Biochemist: Which surface does our nanobody cover on the ATP synthase epsilon chain from candidate-phyla bacteria?

The target sequence is: MSHAKGQRFRFMGKLHFQLVTPEKMVLDEDLDSLSCPTSLGQITILPGHVPLVANLVPGELIARSGKDERNLSVSGGFVEIRPNDQIVVLADEAEHYYEIDIQKAEEAKKRAQKAMDEAKMYSEEYAAAAAALEKSLIRLNIARKHAHRKSPITGEGVLSE

The starting nanobody is: EVQLVESGGGLVQPGGSLTLSCAASGFTVGDYAMAWYRQAPGKKRELVAGIAESGYPFYMDSVKGRFTISRDNAKNSVYLQMNSLRAEDTAVYYCARIPFGYVSGPGPYISWGQGTLVTVSS

A model of the two together, with the target as the first chain:
């Protein structure tokens, strides 16, 4: 392993994490741990993790540093764990729990349920509606689970920082 | 200056094939994860396939087995081979450079090309 001059020195125990959507860089932070919803299951990544490439599935992404915890809904995408504790997550959509519009998520749930009810079992239409329903339920679950943490305006804490 | 130029789009019948190319300048493609996204009318841009910095390819389930991403570092280019095309693959396809690393200043963003239109229609 080359540890030559010109390589950035890394503290043991930190992940270097970027969460990217087509619209923006949502997070660019050093973390103690990252928990991702992947096709391999919900995985928790700690410093020293072996390189890995996996698809993201809809679910909750949890980024922890010290006492800080960031909780986001992600809609699918891809995670790459690189050497030297570098992690990139590409997500089609990512929302902090306080950014989730509960009314819109409930409307999406209703539309998806109706589409499932009207589609033939095992059809492509049924599968698409079931996926949309699952996505809506996950967003609602995350928003409701963390509702006690919302501030009136900025999402800053009822819970102290 | 970073530039990404897509080409190879066009009109094709269902079941047909197209190869998209992305010529990059202003950076070395092998130093970044690169990806193809697509945007159908009225929909959000979605990830299709990517190639990690290591060269490892990845695919979204909707295209797995039909599309192949590749990279030619000597030509500083990325390709998307699209086979067995379906009507739902109709979209503007964008090449993207994925930000990576410890960049200071205004946050790094995905760098996008201008897009190339793929239409799958009988």

Structural biologist: Mostly a face of beta strands, mixing hydrophobic and charged side chains. All structures and binding effects here are computed, not measured. Numbering runs sequentially along each chain, without an antibody scheme.

Biochemist: Does the binder substitution P108A compromise recognition of the target?

Structural biologist: No, predicted recognition is about the same. Proline and alanine at this CDR3 position both contact the target's M25, so the ring seems dispensable. We keep the starting design.

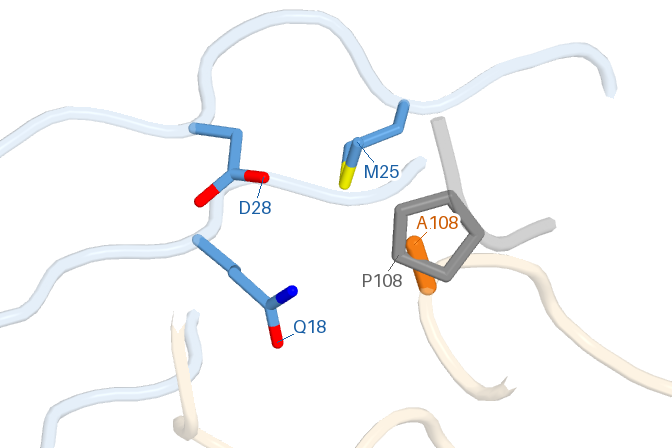
P108A near target Q18, M25 and D28, with the old side chain gray, the new one orange and target residues blue. Only one of the repeated predictions is pictured each time, with dashes for its possible hydrogen bonds; the description keeps to bonds found in a majority of the models.

Biochemist: Does Y56T, in CDR2, leave binding intact?

Structural biologist: Yes, and predicted binding improves. Both residues rest against target V53. Compact threonine may fit more comfortably, though the contacts alone don't explain the gain. This becomes the best design so far, always the basis and comparison for the next step.

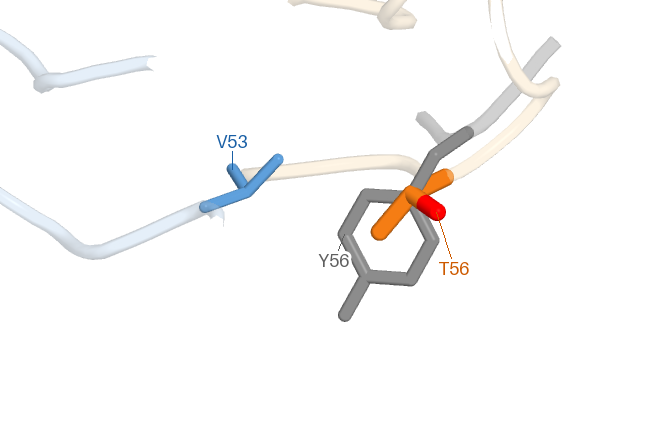
Y56T beside target V53.

Biochemist: Is E53Y, also in CDR2, enhancing, neutral or detrimental for affinity?

Structural biologist: Enhancing, by prediction, so it stays. Tyrosine gives up glutamate's salt bridge to target R82 but still lies against that arginine, and adds a backbone hydrogen bond with target E80. Binder A52 now meets E80 too. Removing a negative charge may let the loop settle beside this acidic residue.

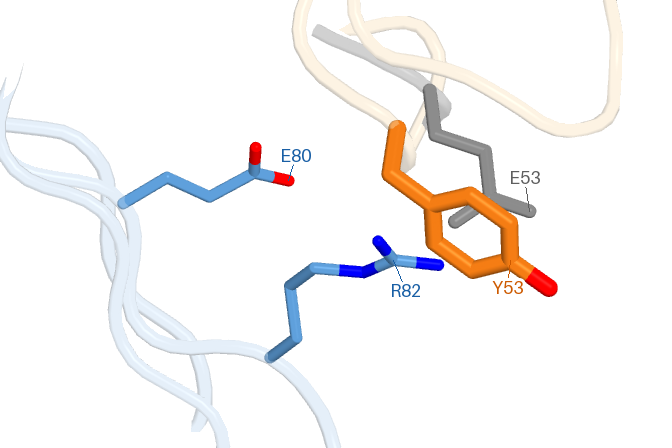
E53Y with target E80 and R82.

Biochemist: Suppose I claim Y53M binds better than the best design so far. Do you agree?

Structural biologist: I disagree; predicted binding is far worse. Methionine only grazes target E80, losing the hydrogen bond and the R82 contact. The binder shifts, its F100 leaving target Q86 and V88 while its R45 reaches target P22. A flexible chain apparently cannot replace the flat ring, so tyrosine stays.

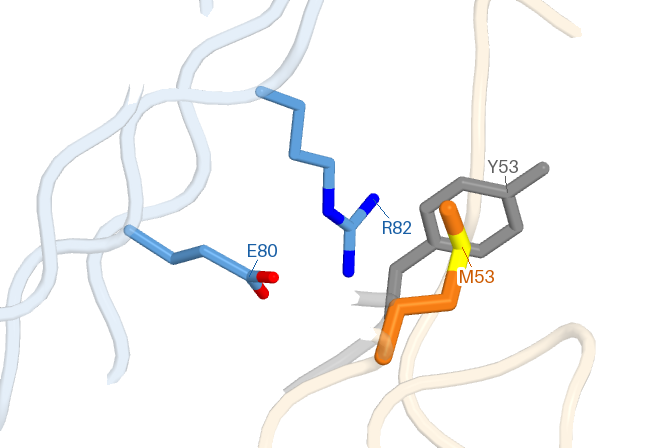
Y53M with target E80 and R82.

Biochemist: Would I110L, in CDR3, compromise the binder's hold?

Structural biologist: Yes, the predicted hold is far weaker. Isoleucine sits against target V20, whereas leucine yields no reliable binding arrangement, so its contacts are unknown. Branching near the backbone may matter for the fit. We retain isoleucine.

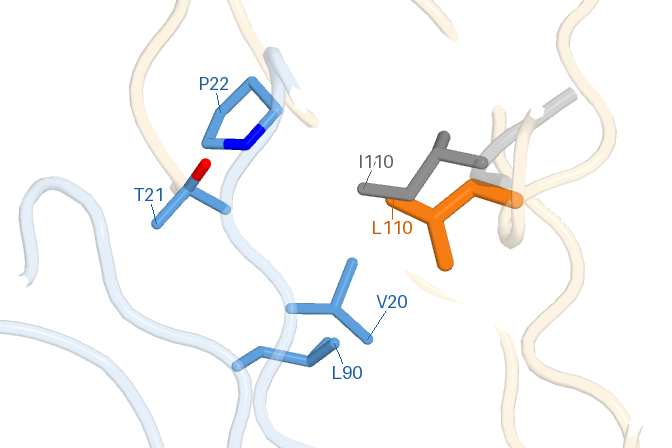
I110L with target V20, T21, P22 and L90.

Biochemist: Is complex formation favoured or disfavoured by G101T, in CDR3?

Structural biologist: Disfavoured in the model, so glycine stays. Its backbone hydrogen bond with target Q18 gives way to threonine contacts with target H16, F17 and Q18, while binder Y109 meets target K24. The added contact seemingly cannot compensate for disturbing a backbone arrangement that suits glycine.

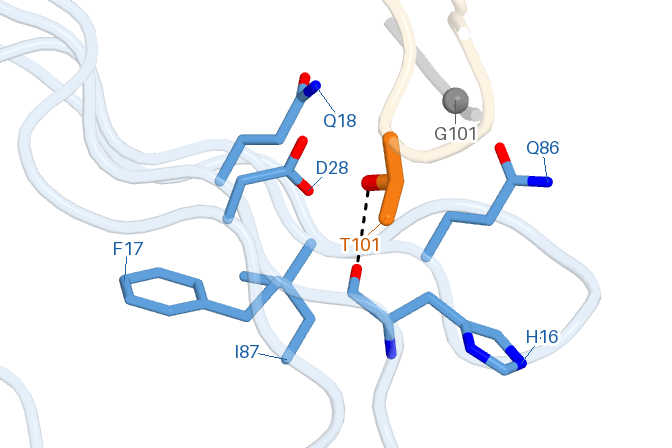
G101T with target residues including H16, F17 and Q18.

Biochemist: Does P108M compromise recognition?

Structural biologist: Yes, predicted recognition suffers. Proline now only brushes target M25 and methionine makes fuller contact, so the contacts don't explain the loss. Since alanine is tolerated in the starting design, a long side chain may be the difficulty. Proline remains.

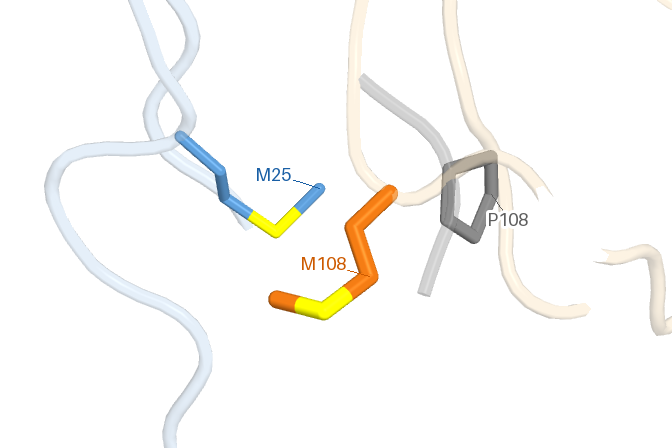
P108M beside target M25.

Biochemist: Does Y102R, in CDR3, leave binding intact?

Structural biologist: Yes, and it improves modelled binding. Tyrosine has no stable partner, while arginine lies against target D28 and forms salt bridges with D28 and D30. Matching this acidic patch apparently outweighs the contacts lost between binder F58 and target V53, and binder F100 and target V88. We carry it forward.

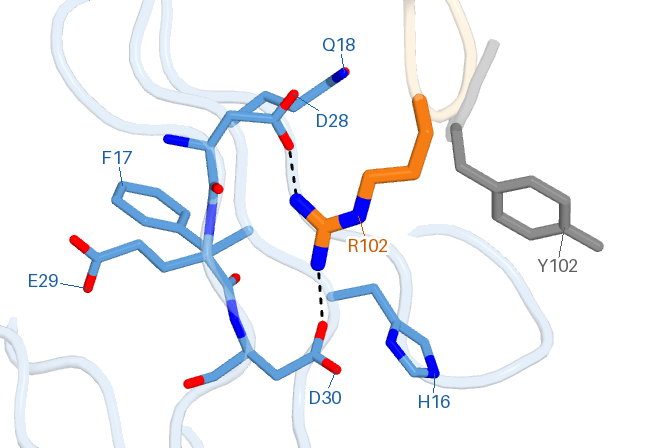
Y102R with target residues including D28, E29 and D30.

Biochemist: How would you classify the effect of Y53K on affinity?

Structural biologist: Strongly detrimental, by prediction. Lysine keeps the backbone hydrogen bond with target E80 but loses the R82 contact, and binder S54 loses its own backbone bond to E80. Repulsion from the arginine may contribute, though the methionine result also points to the missing ring. Tyrosine stays.

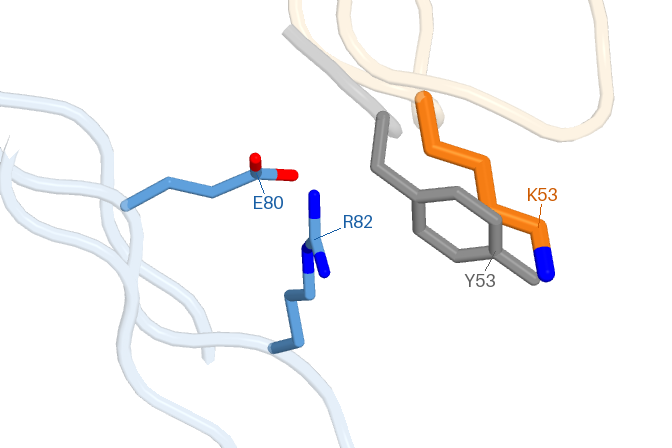
Y53K with target E80 and R82.

Biochemist: Agree or disagree: G101H beats the best design so far?

Structural biologist: Disagree; it is predicted to bind worse. Histidine loses the backbone hydrogen bond and scarcely reaches target Q18, although binder A52 gains contact with target V53. The loop may accommodate a side chain poorly here, and we keep glycine.

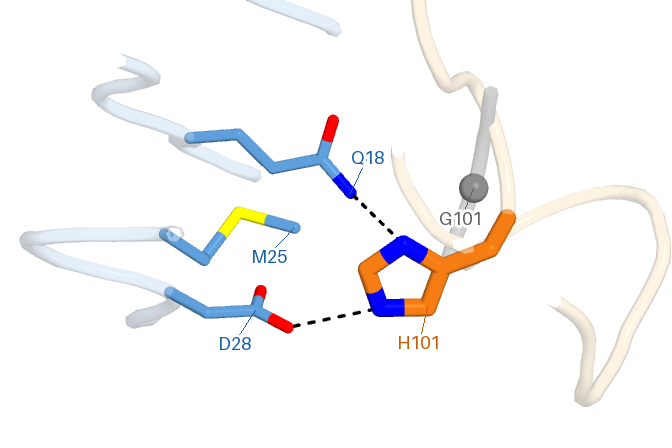
G101H with target Q18, M25 and D28.

Biochemist: Would I98V, in CDR3, loosen the hold?

Structural biologist: Unlikely; the predicted hold stays about the same. Valine is one carbon smaller but preserves the hydrophobic contact with target L90, and binder F58 regains target V53. Without a clear advantage, isoleucine remains.

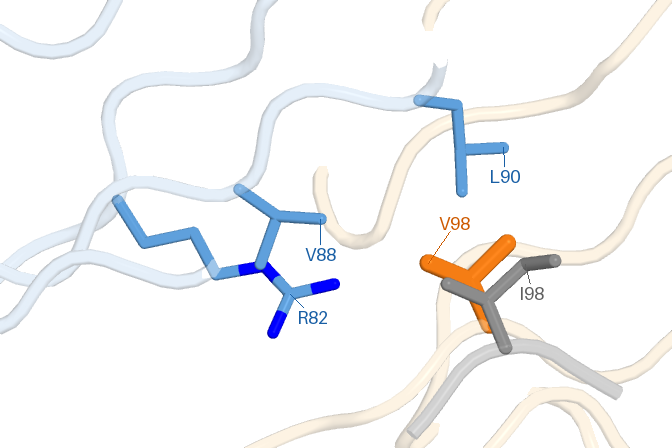
I98V with target R82, V88 and L90.

Biochemist: Does S54R, in CDR2, favour or disfavour complex formation?

Structural biologist: It strongly disfavours it in the model. Serine's backbone hydrogen bond with target E80 disappears, and arginine merely skims target P83, while binder R45 picks up target P22. Despite a charge complementary to E80, arginine is probably too large here. Serine stays.

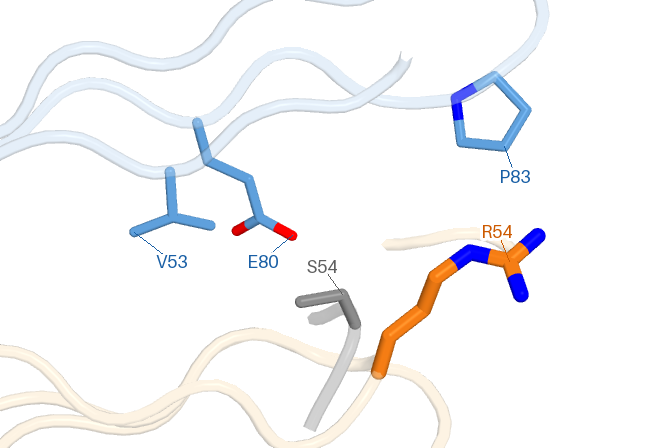
S54R with target V53, E80 and P83.

Biochemist: Is recognition compromised by G101N?

Structural biologist: Yes, predicted recognition is poorer. Yet asparagine preserves the backbone bond with target Q18, and binder R102 adds a hydrogen bond to the backbone of target E29. The contacts don't explain this, but glycine's conformational freedom could account for its advantage over threonine, histidine and asparagine alike. We keep it.

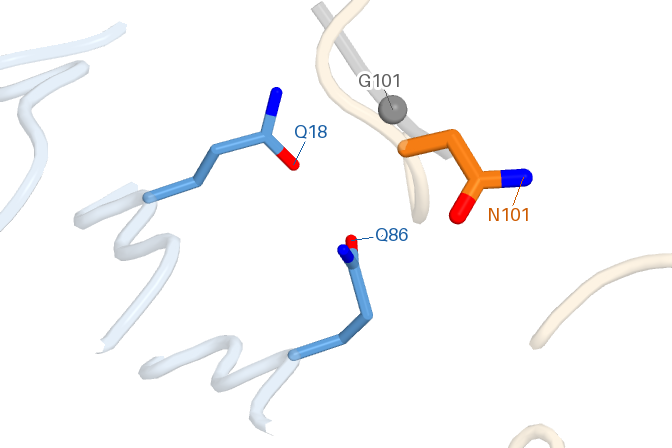
G101N with target Q18 and Q86.

Biochemist: Does binding remain intact with Y109Q, in CDR3?

Structural biologist: Yes, and it is predicted to improve, so we adopt it. Tyrosine leans on target M25, whereas glutamine has no persistent target contact. Binder P108 now settles against M25 instead, suggesting that removing the bulky ring lets its neighbour fit better.

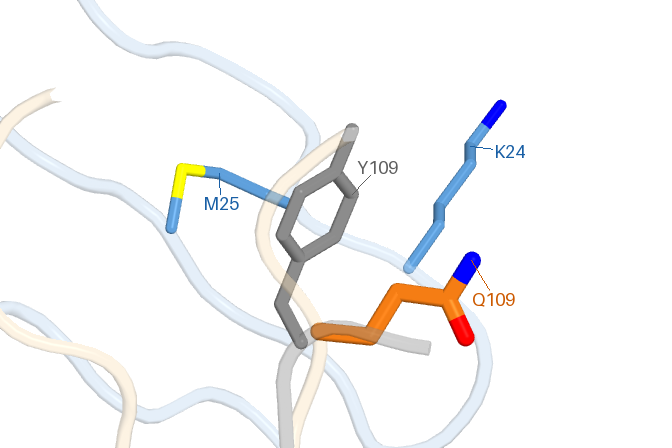
Y109Q with target K24 and M25.

Biochemist: Is A52I, in CDR2, enhancing, neutral or detrimental?

Structural biologist: Severely detrimental to predicted affinity. Isoleucine keeps alanine's contact with target E80 and adds target V53, but binder Y53 and S54 lose their backbone bonds to E80. Binder R102 also loses its salt bridge to target D28. The extra bulk probably wedges the loop away, so alanine stays.

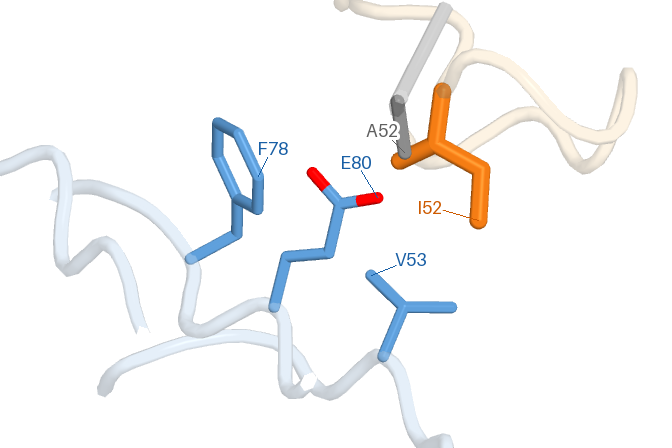
A52I with target V53, F78 and E80.

Biochemist: Say I claim S54D makes a better binder. Do you agree?

Structural biologist: No, computed binding is worse. Serine hydrogen-bonds to target E80 through backbone and side chain, while aspartate finds no lasting contact, plausibly because the two acids repel. Binder L47, A52 and T56 also lose their respective contacts with target L90, E80 and V53. We retain serine.

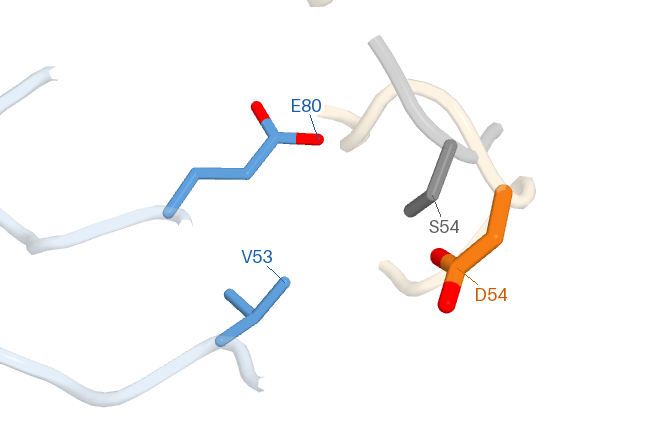
S54D with target V53 and E80.

Biochemist: Would F58G, in CDR2, compromise the hold?

Structural biologist: Yes, the expected hold is far weaker. Phenylalanine lies against target F78, while glycine only brushes target N55. Binder L47 gains contact with F78, but binder S54 loses its backbone bond to target E80, and binder P99 leaves target V20. The aromatic pairing may brace the wider interface, and we keep it.

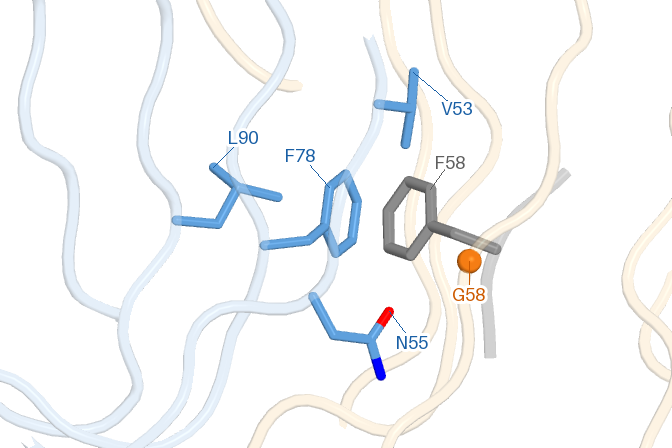
F58G with target V53, N55, F78 and L90.

Biochemist: Which design is best overall?

Structural biologist: The one carrying E53Y, Y56T, Y102R and Y109Q. It is predicted to bind far better than the start, with a confidently modelled interface.

Its sequence is: EVQLVESGGGLVQPGGSLTLSCAASGFTVGDYAMAWYRQAPGKKRELVAGIAYSGTPFYMDSVKGRFTISRDNAKNSVYLQMNSLRAEDTAVYYCARIPFGRVSGPGPQISWGQGTLVTVSS

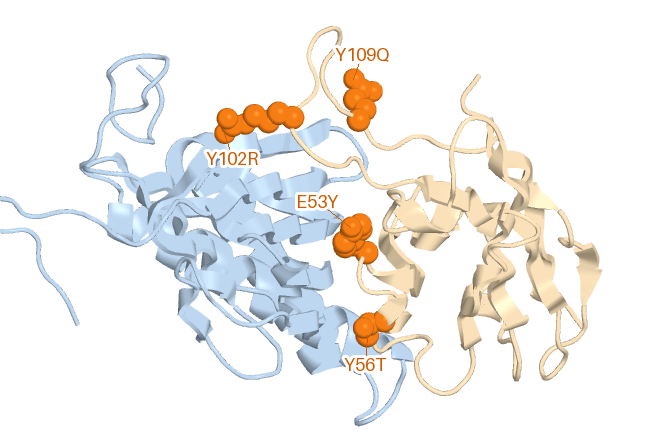
The whole final complex, with the target pale blue, the binder pale orange and side chains that differ from the start as orange spheres.

Biochemist: What does this target want from a binder?

Structural biologist: Around target E80 and R82, the predictions favour a closely fitted, uncharged stretch of CDR2: small A52, aromatic Y53 and small, hydrogen-bonding S54. Nearby, they favour compact T56 against target V53 and aromatic F58 against target F78.

In CDR3, they favour glycine at 101, positively charged R102 facing target D28 and D30, isoleucine or valine at 98 against target L90, and isoleucine at 110 against target V20. Near target M25, proline or alanine suits binder position 108, and glutamine is preferred to tyrosine at 109. Framework Y37 and W112 cover target P22, and framework L47 meets target G77 and L90, though no substitution tests them.

The changes to avoid in the binder are added bulk at 52, 54, 101 or 108, charge at 53 or 54, loss of the rings at 53 and 58, and even the seemingly conservative leucine at 110.